# Minibinder replacements against a cyanobacterial NifU domain protein

The target was a NIF system FeS cluster assembly NifU C-terminal domain-containing protein from Cyanophyceae, possibly represented here by one domain. Its site was a largely helical surface with an adjoining proline-rich loop, mixing hydrophobic and charged side chains.

Target sequence: MATLEELVQEISRFEAIISEWDESKRGVAIGLKRAIEELHKEVLTRLIKSIKQESMPALRNAVKDEVVYGVLLYHELVKPPKPPLTKRIQQALDEVRPSLKSHNGDVELVTIKEPDTVEVKLIGACGNCPASTLTLSQGIEQTIKMYCPEITNVVAVK

Starting binder, 64 residues in three helices: RRRRRRRIRRLKAKVKSRRLRKILEYAEYFEEYLEFLEKAEEKIKKSKKSKEAEKAFLDWLFKN

Backbone model:
């Protein structure tokens, strides 16, 4: 069975090819793609309704499948998932990295101690000075808390 | 698992479609999403009105 990654990769490959076509050919290809998408969205809408009426447990189990949920998300038939905590922490770290790199430093996520604590590691020159380490840790902590309000403690480890 | 996430991130960087990028973002963290679903299932099964809880969850999930 095909993985979600493989299916997306194939769609993306054709979209890249089509993007290089002249405007009239590209417009027809996009129109066909959208027509097929609407056909499948209508089918999925009717299937969801029927399955829900006949067996709510079957529908609940079906959305555990990576491809099923991914296709439903593509057609906007399900609520998008909340980004997981790990992703939001990485987004916060990415936000502070330019500042750290201007001071010859970096940061890594070490671990998440559920439910409310994150351990990070300061790398390079910013990790070697206690005064700089404290100031940078406080800035990193504030940024993590903006992305992840449920996190109350951010600890710098060696 | 880490190799899978790196592979998906590389694909996501190449993809311009917003819909496809949303799918890849979900795929990158699929295991966390599955954990969420399994916790919701446990709450439904423990509920005294489990059929009503399941309907409410599915109505919420499919309302866009």
């Amino acid at each position: 069975m095909a993985t979600l990654e493989e299916l997306v990769q194939e769609i993306s490959r054709f979209e890249a090819i089509i993007s290089e076509w002249d405007e009239s050919k590209r417009g027809v290809a996009i129109g066909l793609k959208r027509a097929i998408e609407e056909l499948h969205k209508e089918v999925l809408t009717r299937l969801i309704k029927s399955i829900k009426q006949e067996s709510m447990p079957a529908l609940r189990n079906a959305v555990k499948d990576e491809v099923v949920y991914g296709v439903l998300l593509y057609h906007e038939l399900v609520k998008p998932p909340k980004p997981p905590l790990t992703k939001r922490i990485q987004q916060a770290l990415d936000e502070v990295r330019p500042s750290l790199k201007s001071h010859n430093g970096d940061v890594e996520l070490v671990t998440i101690k559920e439910p409310d604590t994150v351990e990070v590691k300061l790398i390079g020159a910013c990790g070697n000075c206690p005064a700089s380490t404290l100031t940078l840790s406080q800035g990193i902590e504030q940024t993590i808390k903006m992305y992840c309000p449920e996190i109350t403690n951010v600890v710098a480890v060696k | 698992r880490r190799r899978r996430r790196r592979r998906i991130r590389r694909l996501k960087a190449k993809v311009k479609s917003r819909r496809l990028r949303k799918i890849l973002e979900y795929a990158e963290y699929f295991e966390e999403y599955l954990e969420f679903l399994e916790k919701a299932e446990e709450k439904i099964k423990k509920s005294k009105k489990s059929k009503e809880a399941e309907k409410a969850f599915l109505d919420w999930l499919f309302k866009n």

All structures and binding outcomes here were computed, not measured. Each step modified the reference, the best design so far, which was initially the starting binder.

## Step 1: R19->L/L20->F/E54->Y/L61->R

With R19->L/L20->F/E54->Y/L61->R in place, the binder appeared in the prediction to fall far below the reference. No reliable pose emerged. Binder R19 and E54 had formed salt bridges with target E37 and R60, while L20 and L61 had made hydrophobic contacts, so several interactions were put at risk together.

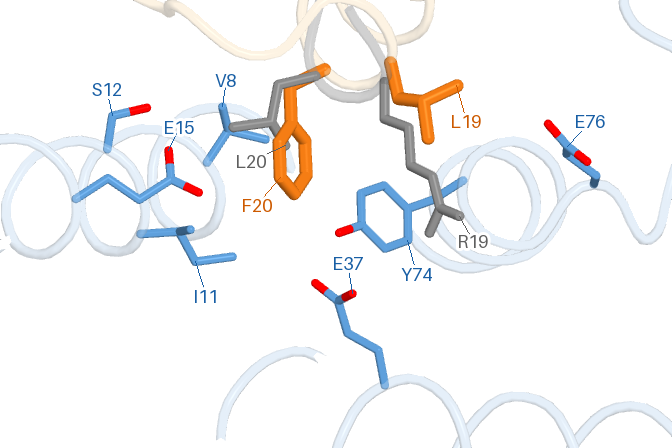
L20->F and R19->L near target V8, I11, E37 and Y74, with old side chains gray, new ones orange and target residues blue. Dashes in these pictures mark polar contacts in a single prediction; the text follows the consensus of the predictions, so the two can differ.

## Step 2: V15->F

There was reason to expect that V15->F weakened binding. The loop valine had only grazed target S12, whereas phenylalanine lay against target V8, Q9 and S12. Elsewhere, binder Y26 lost contact with target L4, so accommodating the ring may have disturbed existing packing.

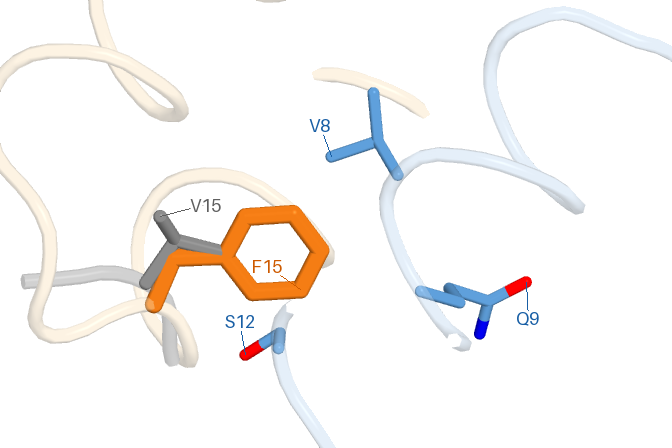
V15->F beside target V8, Q9 and S12.

## Step 3: F30->L/E54->R/L58->F/N64->H

Against the reference, F30->L/E54->R/L58->F/N64->H lost heavily on predicted affinity. The complex could not be modelled with confidence. Arginine at binder position 54 would face target R60 with a like charge, a plausible but unisolated cause.

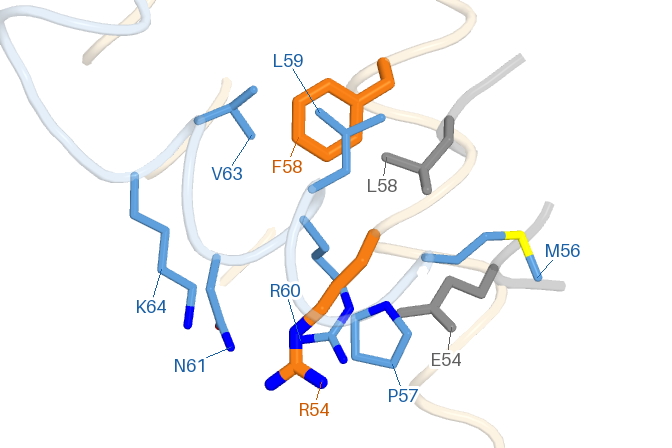
L58->F and E54->R laid onto the reference pose, near target M56, L59 and R60.

## Step 4: L20->K/I23->T/E41->D/E54->L

Predicted affinity following L20->K/I23->T/E41->D/E54->L turned out far lower, with no dependable pose. Binder L20 and I23, in the second helix, had covered a hydrophobic patch including target L4, V8, I11 and Y74. Polar side chains probably suited it poorly, and E54's charge was also gone.

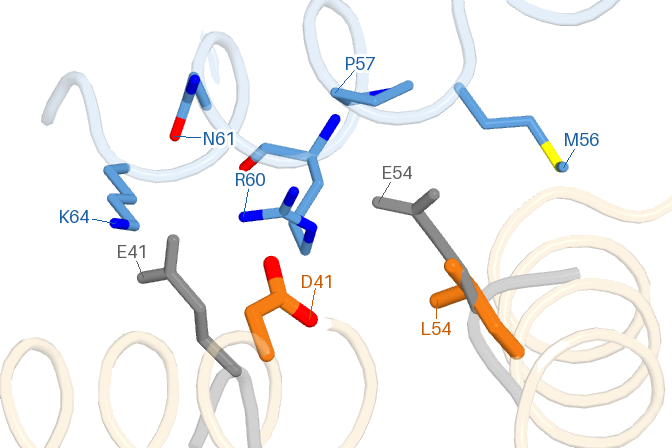
E54->L and E41->D laid onto the reference pose, near target M56, R60 and K64.

## Step 5: L20->H/Y33->K/L37->T/E38->Q

The binder was changed by L20->H/Y33->K/L37->T/E38->Q, and severe impairment of predicted binding followed. Binder H20 kept leucine's partners, but K33 lost target Y69, T37 lost target V63 and K64, and Q38 made no lasting contact. Reduced hydrophobic coverage along the second helix may have been responsible.

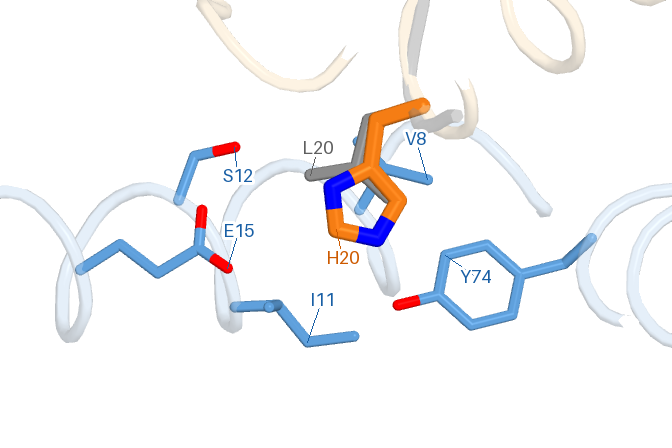
L20->H beside target V8, I11 and Y74.

## Step 6: L58->G

With L58->G in place, the binder underperformed the reference in modelled binding. This third-helix leucine had rested on target M56, L59 and R60, while glycine merely brushed target K52 and M56. Removing the side chain probably cost both packing and helix stability.

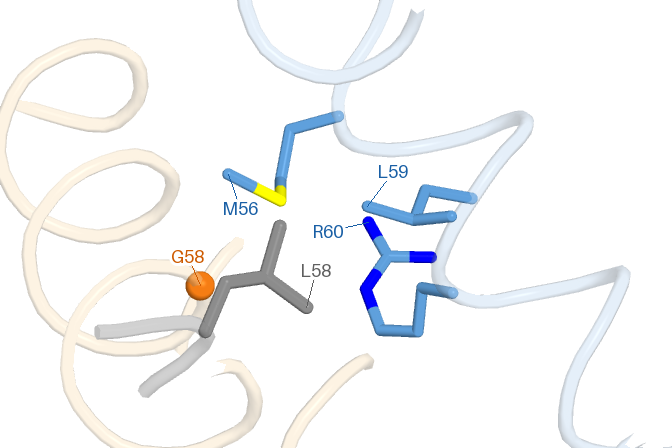
L58->G beside target M56, L59 and R60.

## Step 7: E54->Y

With E54->Y alone, the binder appeared in the prediction to bind far more weakly than the reference. The third-helix glutamate had lain against target M56 and P57 and paired with R60. Tyrosine touched R60 but preserved none of those interactions. Their loss could also account for steps 1, 3 and 4, which all removed this glutamate.

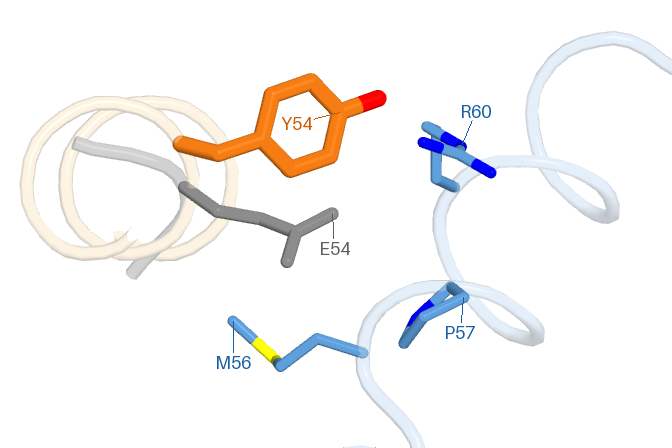
E54->Y beside target M56, P57 and R60.

## Step 8: Y26->I/F30->H/I44->Y/F62->L

There was reason to expect weaker binding from Y26->I/F30->H/I44->Y/F62->L. Binder I26 no longer reached target L4, G70 or P81, and L62 gave up target I48, V63 and L72. Binder H30 stayed on target E66, and Y44 found no stable partner. The smaller side chains at 26 and 62 probably filled less of the space the rings had occupied.

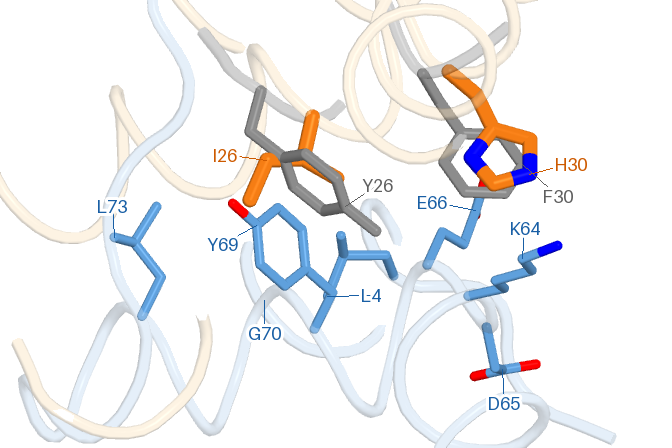
Y26->I and F30->H near target L4, E66, Y69 and L73.

## Step 9: R7->Y/Y33->R/L34->H/D59->N

Against the reference, R7->Y/Y33->R/L34->H/D59->N lost on computed affinity. Binder Y7 and N59 traded salt bridges with target E5 and K52 for hydrogen bonds to target Q9 and K52. Binder R33 bonded to the backbone of target K82 but left Y69, while H34 stayed against target K64. The individual effects could not be separated.

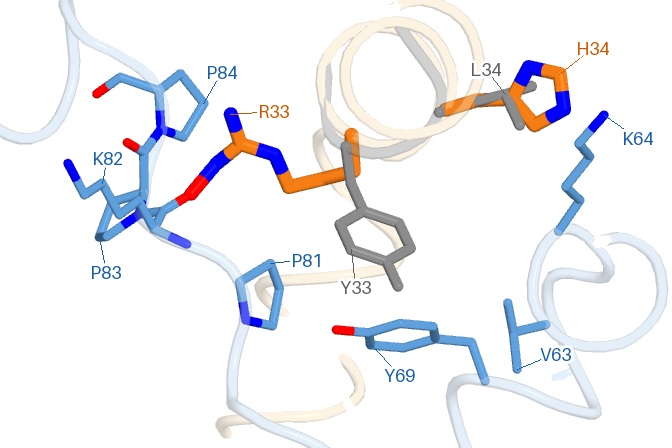
Y33->R and L34->H near target K64, Y69, P81 and K82.

## Step 10: Y33->H

Predicted affinity following Y33->H turned out higher, and this variant became the reference. Histidine retained tyrosine's packing against target Y69 and P81, while binder L61 gained target Y69 and binder K63 reached target K79. A compact ring may have let the binder's end settle closer while keeping the Y69 contact that lysine and arginine had lost.

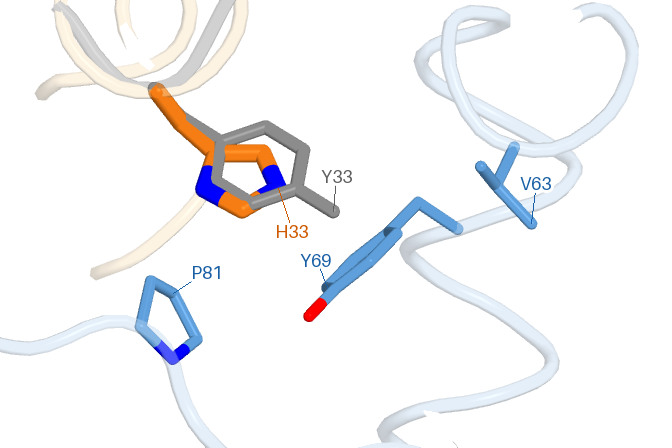
Y33->H beside target Y69 and P81.

## Step 11: R19->L/E38->W/E41->W/L58->W

The binder was changed by R19->L/E38->W/E41->W/L58->W, and predicted binding suffered greatly. Binder L19 lost arginine's hydrogen bond to the backbone of target Y74, and W41 gave up salt bridges with target R60 and K64. Binder W58 added target V63, but W38 had no persistent contact. Bulk apparently could not substitute for the polar pairings.

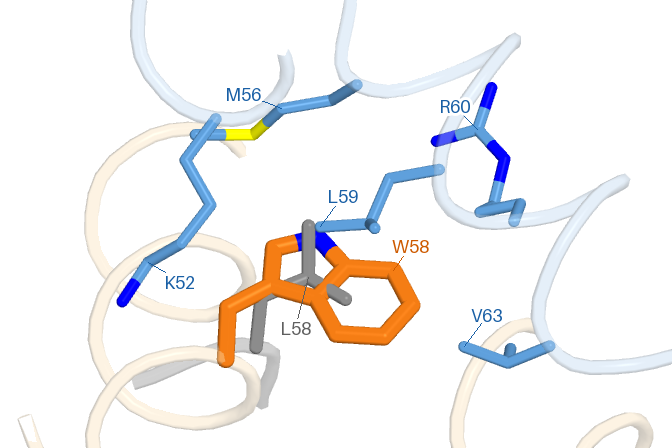
L58->W beside target M56, L59, R60 and V63.

## Step 12: R19->K/F30->H/E32->P/L37->M

With R19->K/F30->H/E32->P/L37->M in place, the binder underperformed the reference in predicted binding. Binder K19 stayed positive but lost the bond to target Y74, M37 only skimmed target V63 and K64, and H30 remained on target E66. Binder P32 made no lasting contact and, as a proline, may have distorted the second helix.

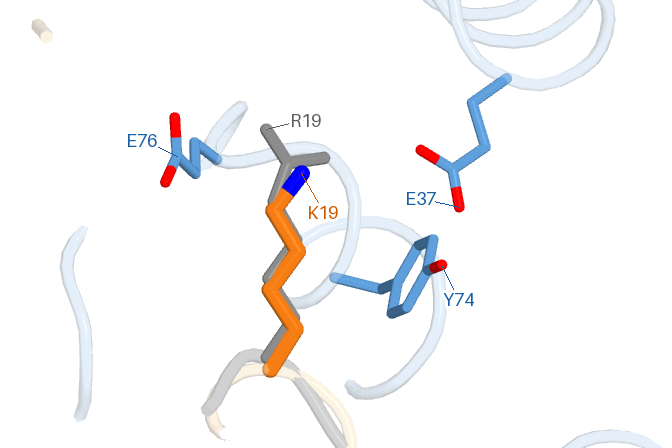
R19->K beside target E37, Y74 and E76.

## Step 13: R7->I/V15->Y/I23->V/E32->L

With R7->I/V15->Y/I23->V/E32->L in place, the binder appeared in the prediction to trail the reference badly. Binder I7 lost the salt bridge with target E5, Y15 hydrogen-bonded to target E15, V23 kept isoleucine's partners, and L32 met target P84. Binder R19 also lost its bond to target Y74. These contacts did not clearly explain so large a drop.

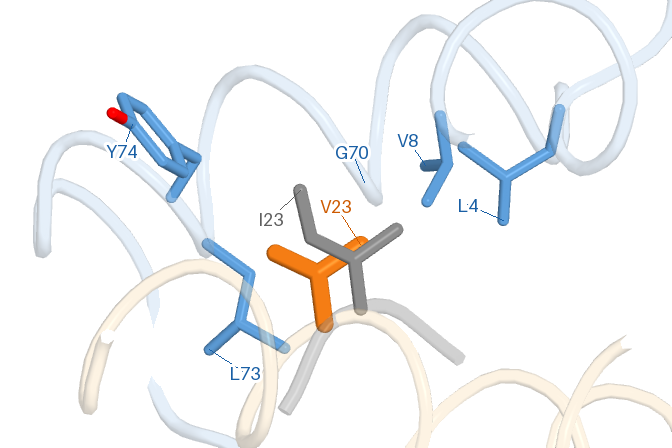
I23->V beside target L4, G70 and Y74.

## Step 14: S17->N/I23->V/F30->S/D59->N

There was reason to expect stronger binding from S17->N/I23->V/F30->S/D59->N, and all four replacements joined H33 in the new reference. In the loop, binder N17 hydrogen-bonded to target E15, which serine had scarcely reached. Binder S30 added a hydrogen bond to target E66 that phenylalanine could not make. Binder V23 kept its packing, and N59 replaced the salt bridge to target K52 with a hydrogen bond. Neutral donors plausibly suited the two glutamates, although no replacement was tested alone.

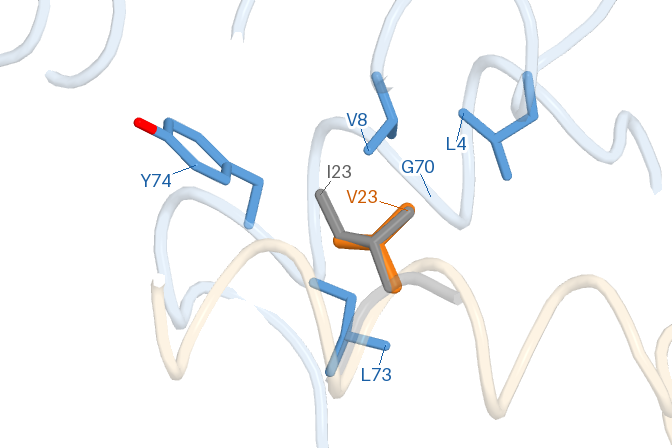
I23->V among target L4, V8, G70, L73 and Y74.

## Step 15: L61->V

Against the reference, L61->V roughly tied on predicted affinity and was not kept. Valine exchanged target Y69 for V63 and V78 while preserving the backbone hydrogen bond with target K79. That bond needs no particular side chain, which may explain the tolerance.

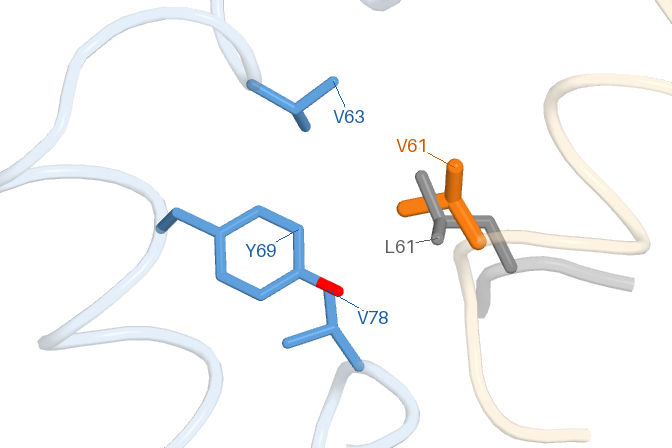
L61->V beside target V63, Y69 and V78.

## Step 16: E41->D

Predicted affinity following E41->D turned out essentially unchanged, so the reference stood. The shorter aspartate lost packing against target R60 but kept the salt bridges with R60 and K64. Charge seemed to matter more than length at this second-helix position.

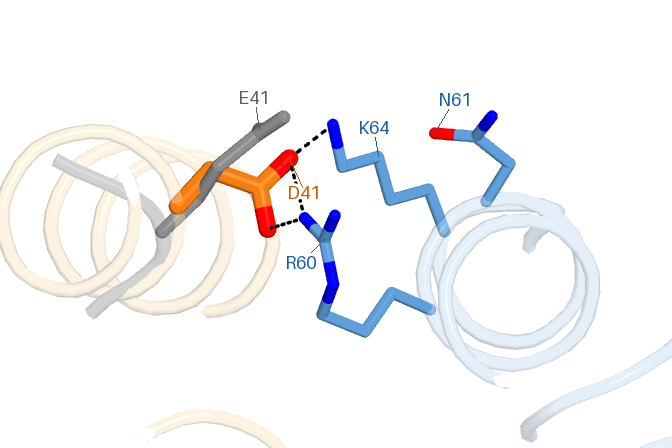
E41->D beside target R60 and K64.

## The resulting design

The best design came from step 14 and carried S17->N/I23->V/F30->S/Y33->H/D59->N. It was predicted to bind better than the starting binder, with a confidently modelled interface.

Final sequence: RRRRRRRIRRLKAKVKNRRLRKVLEYAEYSEEHLEFLEKAEEKIKKSKKSKEAEKAFLNWLFKN

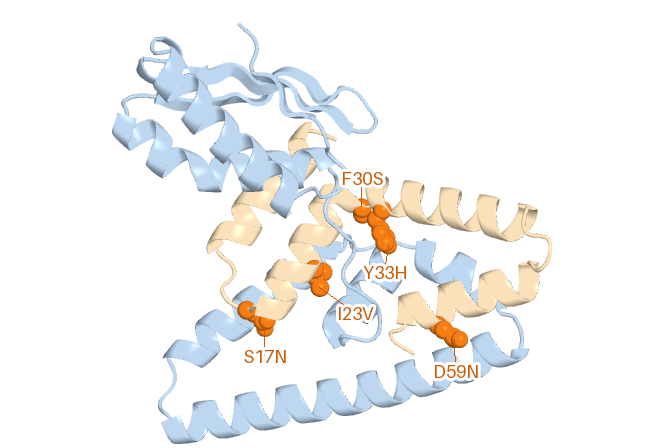
The final complex, with the target pale blue, the binder pale orange and side chains differing from the start as orange spheres.

## What the target wanted

The predictions favored acidic binder residues facing target R60 and K64: glutamate at 54, and glutamate or aspartate at 41. Single replacements also supported leucine over glycine at 58, histidine over tyrosine at 33, and either leucine or valine at 61.

Combined replacements gave less certain evidence. They favored hydrophobic binder residues at 20, 23 and 37, aromatic rings at 26 and 62, arginines at 7 and 19, and neutral hydrogen-bond donors at 17 and 30, facing target E15 and E66.

The changes to avoid, according to the predictions, were removing binder E54, placing a bulky ring at loop position 15, and thinning the hydrophobic packing or putting proline in the second helix.